# Designing a nanobody against a DUF721 domain-containing protein

The target is a DUF721 domain-containing protein from Flavobacteriales.

Target sequence: MSNRRNNEFLSIKDVMAHVLQENKLQKGIDLVLIKEAWASVMGSGVVSYTNDVQFKNGVLYVTLTSSVLREELSYGKEKIVKLLNEKLNKMLIKSVKLL

Starting nanobody, numbered sequentially along the chain: EVQLVESGGGVVQPGGSLRLSCAASGFTLGRYSMYWYRQAAGIERELIASILAGVSIDYVKSVKGRFTISRDNSENTMYLQMNSLRAEDTGLYYCAKLRRGGIPSANPNPSKIDYWGQGTLVTVSS

Predicted structure:
Amino acid sequence: MSNRRNNEFLSIKDVMAHVLQENKLQKGIDLVLIKEAWASVMGSGVVSYTNDVQFKNGVLYVTLTSSVLREELSYGKEKIVKLLNEKLNKMLIKSVKLL
Amino acid sequence: EVQLVESGGGVVQPGGSLRLSCAASGFTLGRYSMYWYRQAAGIERELIASILAGVSIDYVKSVKGRFTISRDNSENTMYLQMNSLRAEDTGLYYCAKLRRGGIPSANPNPSKIDYWGQGTLVTVSS
Repeated sequence: MSNRRNNEFLSIKDVMAHVLQENKLQKGIDLVLIKEAWASVMGSGVVSYTNDVQFKNGVLYVTLTSSVLREELSYGKEKIVKLLNEKLNKMLIKSVKLL
Repeated sequence: EVQLVESGGGVVQPGGSLRLSCAASGFTLGRYSMYWYRQAAGIERELIASILAGVSIDYVKSVKGRFTISRDNSENTMYLQMNSLRAEDTGLYYCAKLRRGGIPSANPNPSKIDYWGQGTLVTVSS
């Protein structure tokens, strides 16, 4: 039950702070799910050469420690996006950049 | 044109060793993930070993410690050294490759493989 005795109106500033906190939490949840999807779709071999996974503005940034693996994966970026979104069960990722 | 040619199969006693070769043409072997599969009579092809683009080597549990995958980029050839062979290792052995743009994994489904060699027969019997 909400606290009715302290039921004061929320200021515009308080509402904005709450929205920002919810968006920050959702971005953190999305990144965890994306990292899990990366591991599931790509498998332990690719994961062992994955140094970092970041997600910003629909773009997945993956840092790989092997230039040969990066080149091989570069030919299949659209398929990677498709498989990751299927695993996530939503169209969250627009593109992948391999670094 | 992509071609894969296996060789080195034969008849060997239990506990023996064989070295299989997979000669590749039409592509640079060291730039792609490569796989060894085997097929026993009446069974689907099963993955036994993989190299992901020359950086990650994986084996299935049944061959780990006994088989070694390697390659010679100057000869464009992949190898499978098989030691401590057992009767259950009998079967046809294939090397395999995905097409350009395929997503490499340590354990791809055989239906995702685009190129197979003809196979080389390994028979382990006393």

All structures here are computed rather than measured, so every effect on binding is a prediction.

## Step 1: Gly101Asn

Gly101Asn, in the binder's CDR3 loop, ranks about the same as the starting design. Neither version is placed reliably on the target, so there are no dependable contacts by which to judge the added amide. The starting design remains the current lead.

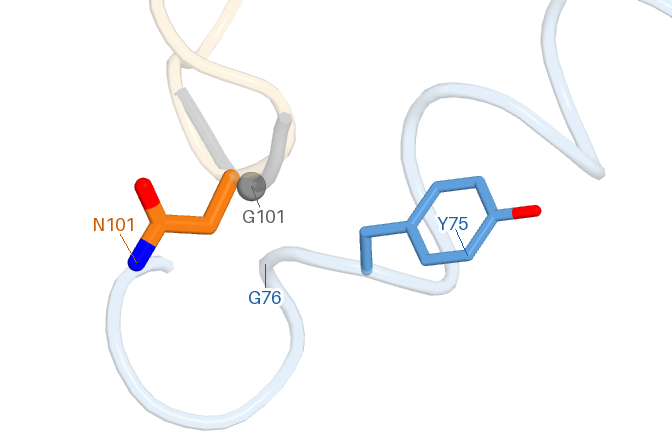
Gly101Asn near target Tyr75 and Gly76, with the old residue in gray, the new one in orange and the target's residues in blue. In every panel, a dashed line is a polar contact in that particular model; the text follows the consensus of the predictions, so the two can differ.

## Step 2: Val55Gly

With Val55Gly in CDR2, the design ranks better. The binder now takes up a defined position, in which Gly55 just grazes target Tyr49. So slight a contact is unlikely to explain the gain; glycine may instead allow a backbone shape that the branched valine disfavors. This variant becomes the current lead.

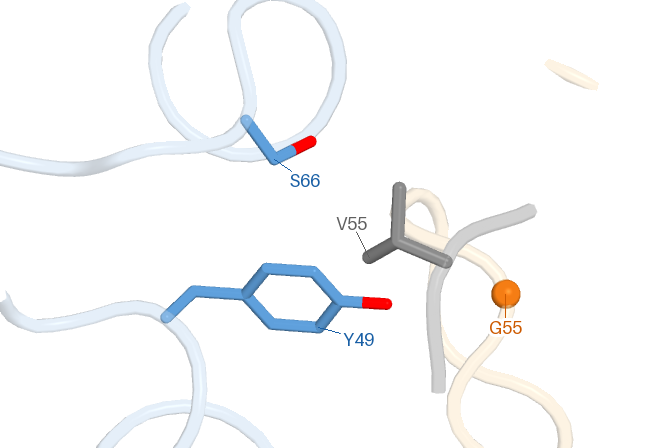
Val55Gly with target Tyr49 and Ser66.

## Step 3: Leu52Ser

The CDR2 substitution Leu52Ser ranks far worse than the current lead. Leu52 rests against target Gly45 and Val46, whereas the serine variant has no reliable placement. A glycine in a helix leaves room for a neighboring chain to approach, and serine is probably too short and polar to cover this patch. Leu52 stays.

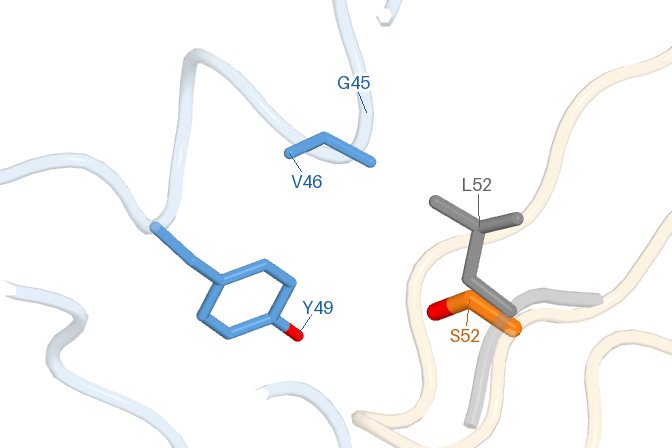
Leu52Ser overlaid on the lead's pose, with target Gly45, Val46 and Tyr49.

## Step 4: Ile57Thr

Ile57Thr, further along CDR2, ranks better and is carried forward with Gly55. Neither residue keeps a consistent contact with the target, so the contacts do not explain the result. Threonine preserves isoleucine's branching while being smaller and more polar, which might suit the binder's own surface.

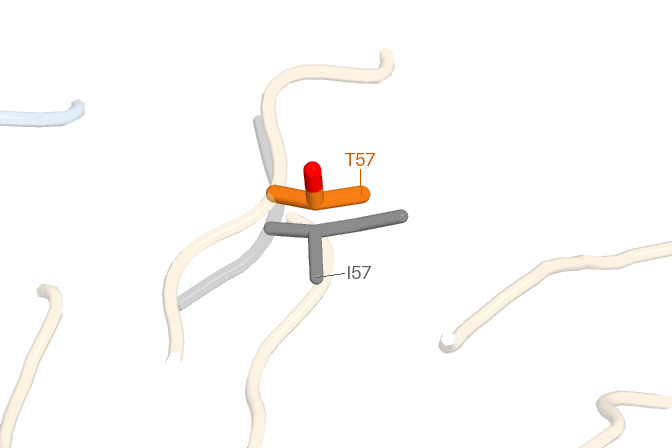
Ile57Thr, with no target residue close enough to be drawn.

## Step 5: Gly54Ser

The design ranks far worse with Gly54Ser in CDR2. Gly54 makes a backbone hydrogen bond to target Tyr49, while Ser54 only leans against that residue. The binder also loses the packing of Ala53 against target Leu69 and the backbone hydrogen bond from Ser56 to target Tyr49. Losses on both sides suggest that even a small side chain shifts the loop. The lead keeps Gly54.

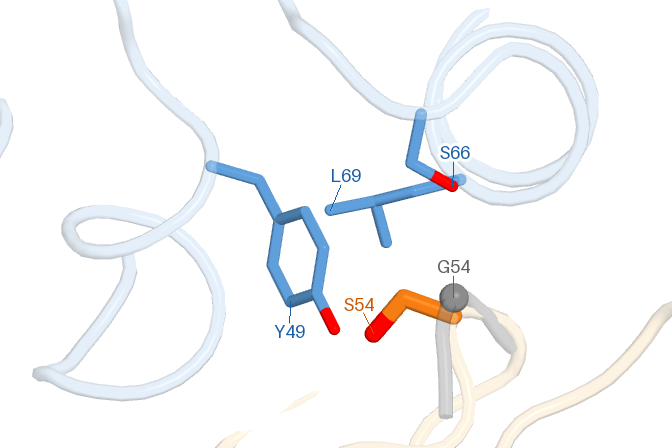
Gly54Ser with target Tyr49, Ser66 and Leu69.

## Step 6: Gly30Val

In CDR1, Gly30Val ranks far worse and is dropped. Gly30 only brushes target Val68, yet with valine the binder's position becomes uncertain. That faint contact hardly accounts for the loss. A branched side chain may distort the loop or crowd its neighbors.

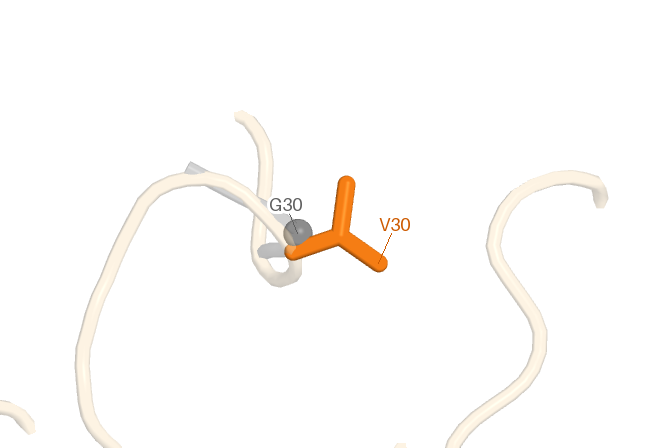
Gly30Val overlaid on the lead's pose, with no target residue near enough to be drawn.

## Step 7: Ser33Ala

Ser33Ala, also in CDR1, ranks far worse. Ser33 hydrogen-bonds to target Glu72 through both its backbone and its side chain, and the alanine variant finds no convincing fit. Alanine is serine without the hydroxyl, so the likely cause is the missing bond from that group to the glutamate's carboxylate. Ser33 is retained.

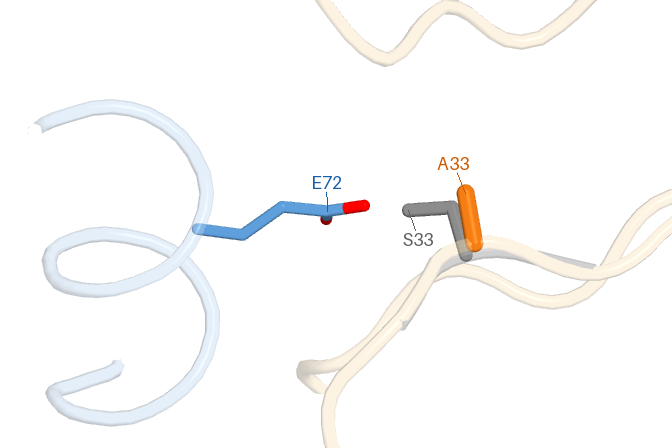
Ser33Ala superimposed on the lead's pose, with target Glu72.

## Step 8: Arg100Phe

The CDR3 variant Arg100Phe ranks far worse. Arg100 lies against target Tyr75, but with phenylalanine no dependable complex emerges. Although aromatic rings can stack together, arginine offers a tyrosine a longer, flexible chain and a positive charge that is attracted to the ring face. Either feature may matter here, and Arg100 stays.

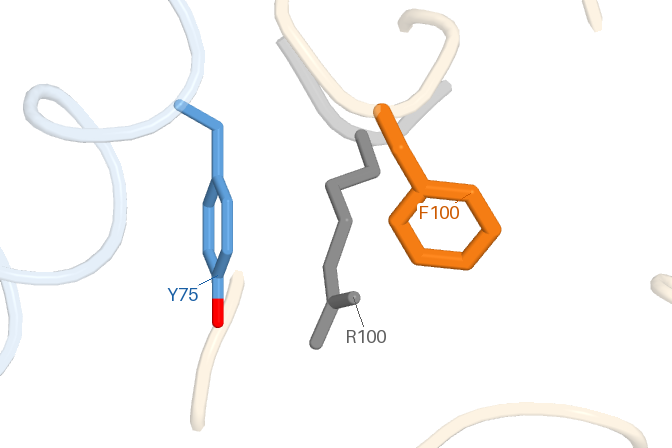
Arg100Phe with target Tyr75.

## Step 9: Ile103Gln

Introducing Ile103Gln into CDR3 gives a design that ranks far worse. Ile103 nestles among target Met42, Gly76, Lys79, Ile80 and Leu83, a largely nonpolar pocket formed by helices. The glutamine variant cannot be placed with confidence, plausibly because its amide would have to shed water without finding good hydrogen-bond partners. The lead keeps its isoleucine.

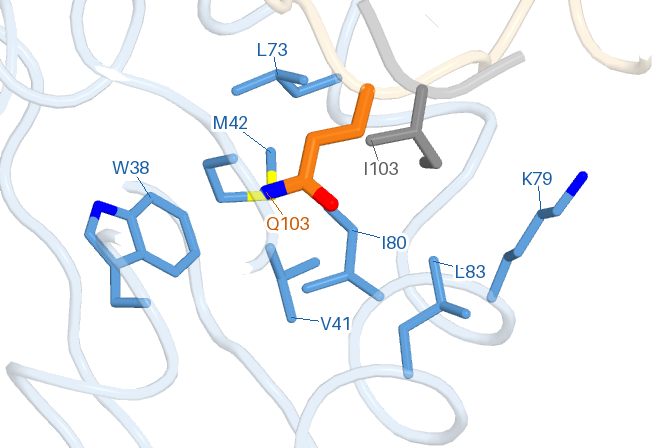
Ile103Gln overlaid on the lead's pose, with target residues including Met42, Lys79, Ile80 and Leu83.

## Step 10: Gly55Val

Gly55Val, which restores the starting residue at this CDR2 position, ranks far worse. Both residues only skim target Tyr49, and the differences lie elsewhere: binder Gly54 loses its backbone hydrogen bond to that tyrosine, and binder Ile103 loses contact with target Gly76. Together with step 2, this suggests that glycine matters through loop shape and the seating of the binder. Gly55 remains.

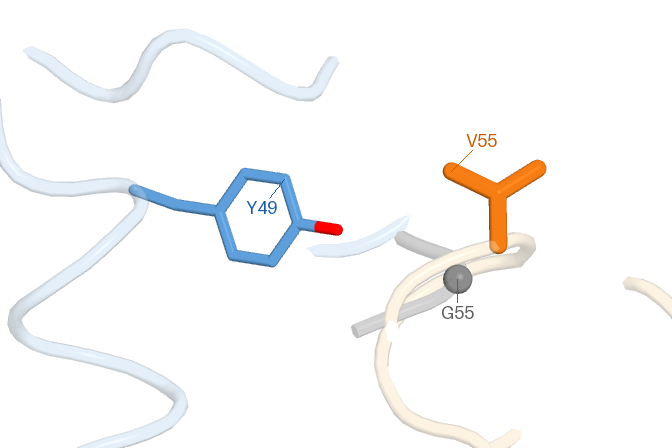
Gly55Val with target Tyr49.

## Step 11: Pro104Lys

With Pro104Lys in CDR3, the design ranks far worse. Pro104 sits against target Glu72 and Leu73, whereas the lysine variant has no well-defined position, despite bringing a positive charge near a glutamate. Proline's compact ring probably fits the surface better and may also steady the neighboring Ile103. The substitution is discarded.

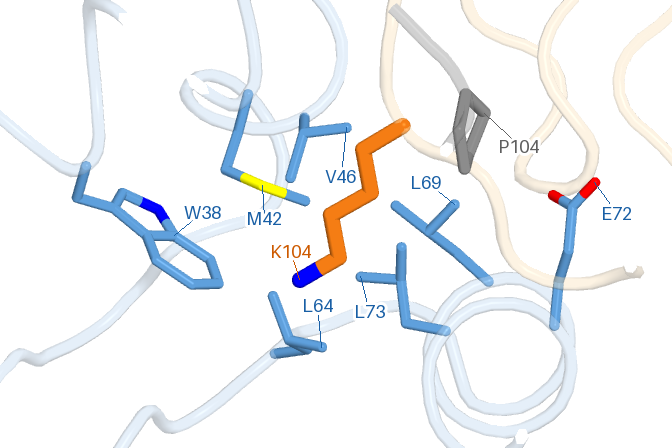
Pro104Lys overlaid on the lead's pose, with target residues including Met42, Leu69, Glu72 and Leu73.

## Step 12: Gly30Phe

Gly30Phe in CDR1 ranks far worse. Where the lead has glycine's light touch on target Val68, the variant offers no trustworthy interface. Since both a branched and an aromatic residue fare badly, the loop may need glycine's small size or backbone freedom, although small polar residues are untested. Gly30 stays.

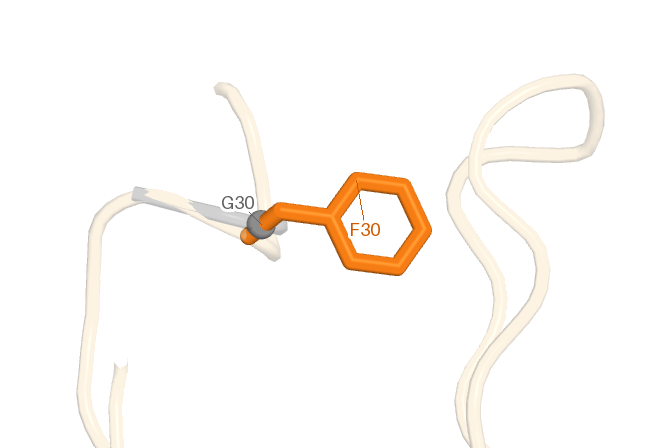
Gly30Phe superimposed on the lead's pose, with no target residue close enough to be drawn.

## Step 13: Ala106Leu

The CDR3 substitution Ala106Leu ranks worse and is not kept. Ala106 just reaches target Ser44, while the larger leucine presses against target Gly45. The contacts alone do not explain the decline. Extra bulk at the edge of the interface may carry a cost that the new packing does not repay.

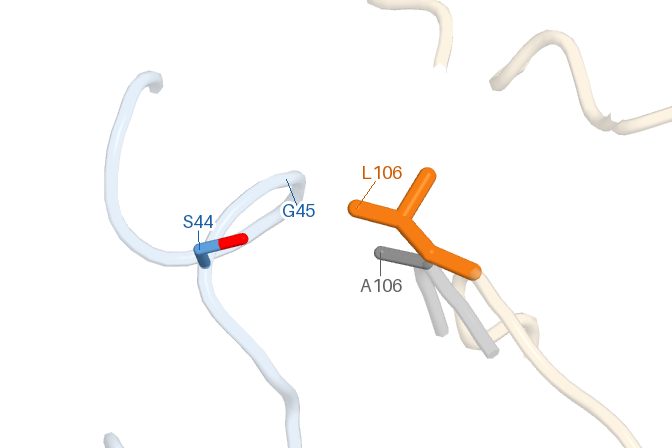
Ala106Leu with target Ser44 and Gly45.

## Step 14: Arg100Ser

Arg100Ser, in CDR3, ranks far worse. Serine has neither the reach nor the charge that arginine presents to target Tyr75, and the variant has no reliable placement. With step 8, this suggests that neither aromatic bulk nor a small polar group can stand in for the long cationic side chain. The current lead is unchanged.

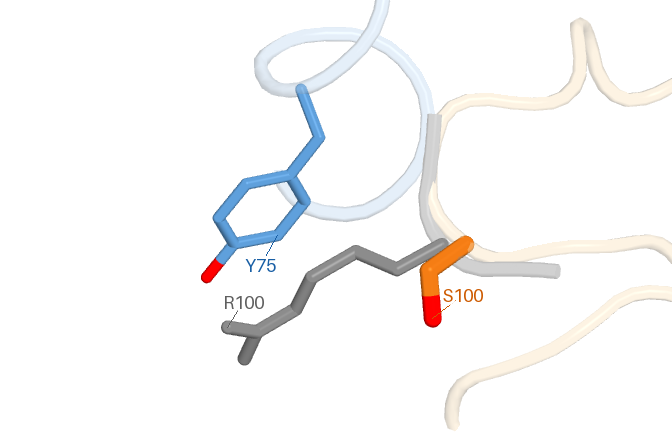
Arg100Ser overlaid on the lead's pose, with target Tyr75.

## Step 15: Arg31Ser

The design ranks far worse when CDR1 carries Arg31Ser. Arg31 forms a salt bridge with target Glu71, which a short, neutral serine cannot reproduce, and the binder's position becomes uncertain. The charge pair likely helps anchor CDR1 on this acidic stretch of helix. Arg31 is retained.

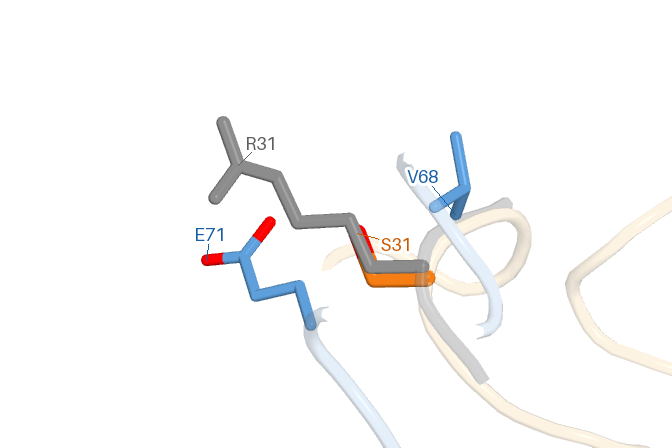
Arg31Ser superimposed on the lead's pose, with target Val68 and Glu71.

## Step 16: Leu52Val

Leu52Val in CDR2 ranks worse. Valine keeps leucine's contact with target Gly45 but trades target Val46 for Tyr49. New hydrogen bonds appear, from binder Ser56 to target Ser48 and from binder Asp58 to target Ser44, without making up the difference. The decline is milder than with serine, suggesting that nonpolar character helps and that leucine's longer reach helps further. Leu52 stays.

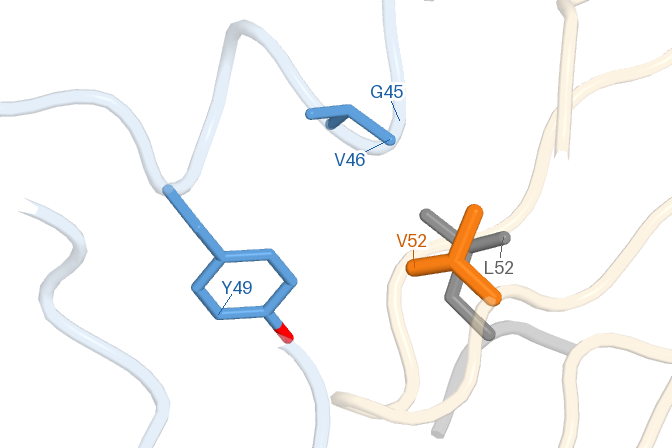
Leu52Val with target Gly45, Val46 and Tyr49.

## Step 17: Tyr32Arg

In CDR1, Tyr32Arg ranks better. Tyr32 makes only glancing contact with target Glu72, whereas Arg32 forms a salt bridge with it. Binder Arg31 and Arg32 now face the adjacent target residues Glu71 and Glu72, and this matching of charges is the likely source of the gain. Arg32 joins Gly55 and Thr57 in the current lead.

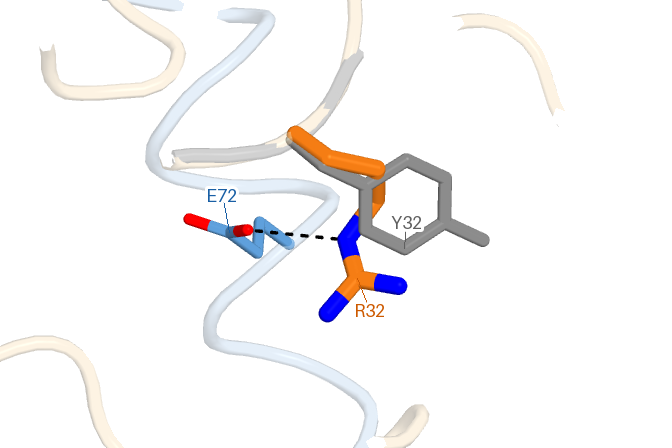
Tyr32Arg with target Glu72.

## Step 18: Arg32Asn

Arg32Asn, at the same position, ranks worse than the new lead. The salt bridge to target Glu72 gives way to a marginal contact, and binder Gly55 loses a backbone hydrogen bond that it makes to target Tyr49 in the lead. Asparagine and tyrosine can both hydrogen-bond, yet both rank below arginine, which points to the value of a positive charge on a long side chain. Arg32 is kept.

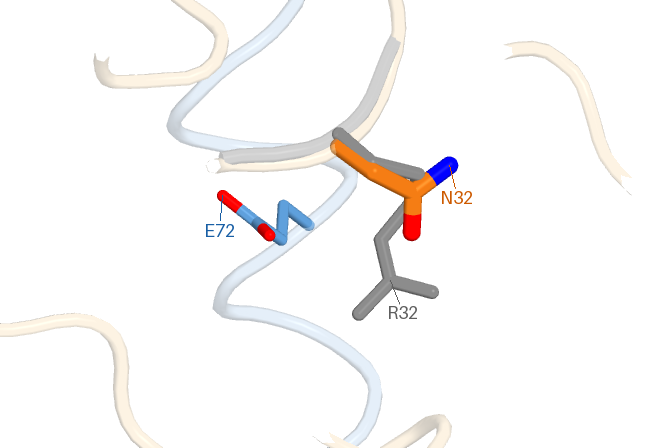
Arg32Asn with target Glu72.

## Step 19: Arg99Pro

Arg99Pro in CDR3 leaves the ranking essentially unchanged. Arg99 lies near the similarly charged target Lys79, while proline has no lasting contact with the target. Binder Leu98 gains packing against target Glu72, but the Gly55 backbone bond to target Tyr49 and the Ile103 contact with target Gly76 disappear. Those losses may cancel any relief from charge repulsion. The lead keeps Arg99.

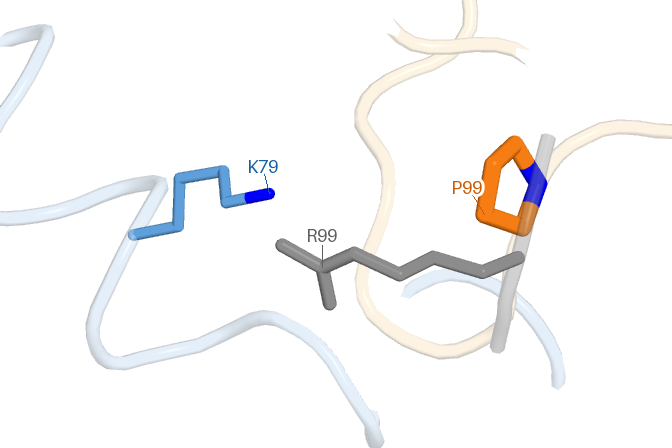
Arg99Pro with target Lys79.

## The final design

The best design is the lead from step 17, carrying Tyr32Arg, Val55Gly and Ile57Thr. It ranks far better than the starting nanobody, and its interface is predicted with moderate confidence.

Final sequence: EVQLVESGGGVVQPGGSLRLSCAASGFTLGRRSMYWYRQAAGIERELIASILAGGSTDYVKSVKGRFTISRDNSENTMYLQMNSLRAEDTGLYYCAKLRRGGIPSANPNPSKIDYWGQGTLVTVSS

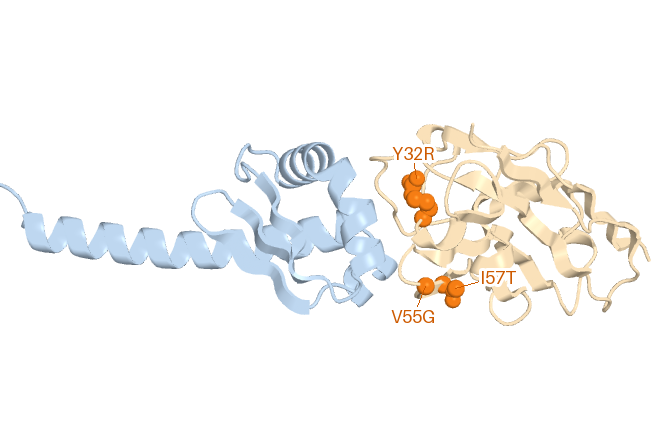
The final complex, with the target in pale blue, the binder in pale orange and the side chains that differ from the start as orange spheres.

## What this target wants from a binder

In CDR1, the predictions favor positive charges and hydrogen-bond donors facing the target's glutamates: Arg31 toward Glu71, and Arg32 and the Ser33 hydroxyl toward Glu72.

In CDR2, they favor leucine at position 52, covering target Gly45 and Val46, followed by small residues. Ala53 fits against target Val68, Leu69 and Glu72, while Gly54, Gly55 and Ser56 offer backbone hydrogen bonds to target Tyr49. Threonine is preferred to isoleucine at position 57, for reasons the contacts do not reveal.

In CDR3, they favor arginine at position 100 against target Tyr75, a nonpolar isoleucine at 103 in the pocket around target Met42 and Ile80, and a compact proline at 104 against target Leu73.

The predictions argue against adding bulk at binder glycines 30, 54 and 55 or at Ala106, putting polar residues at 52 or 103, and replacing arginines 31, 32 or 100 with neutral side chains. As Ala106Leu and Leu52Val show, a new contact does not by itself improve predicted binding.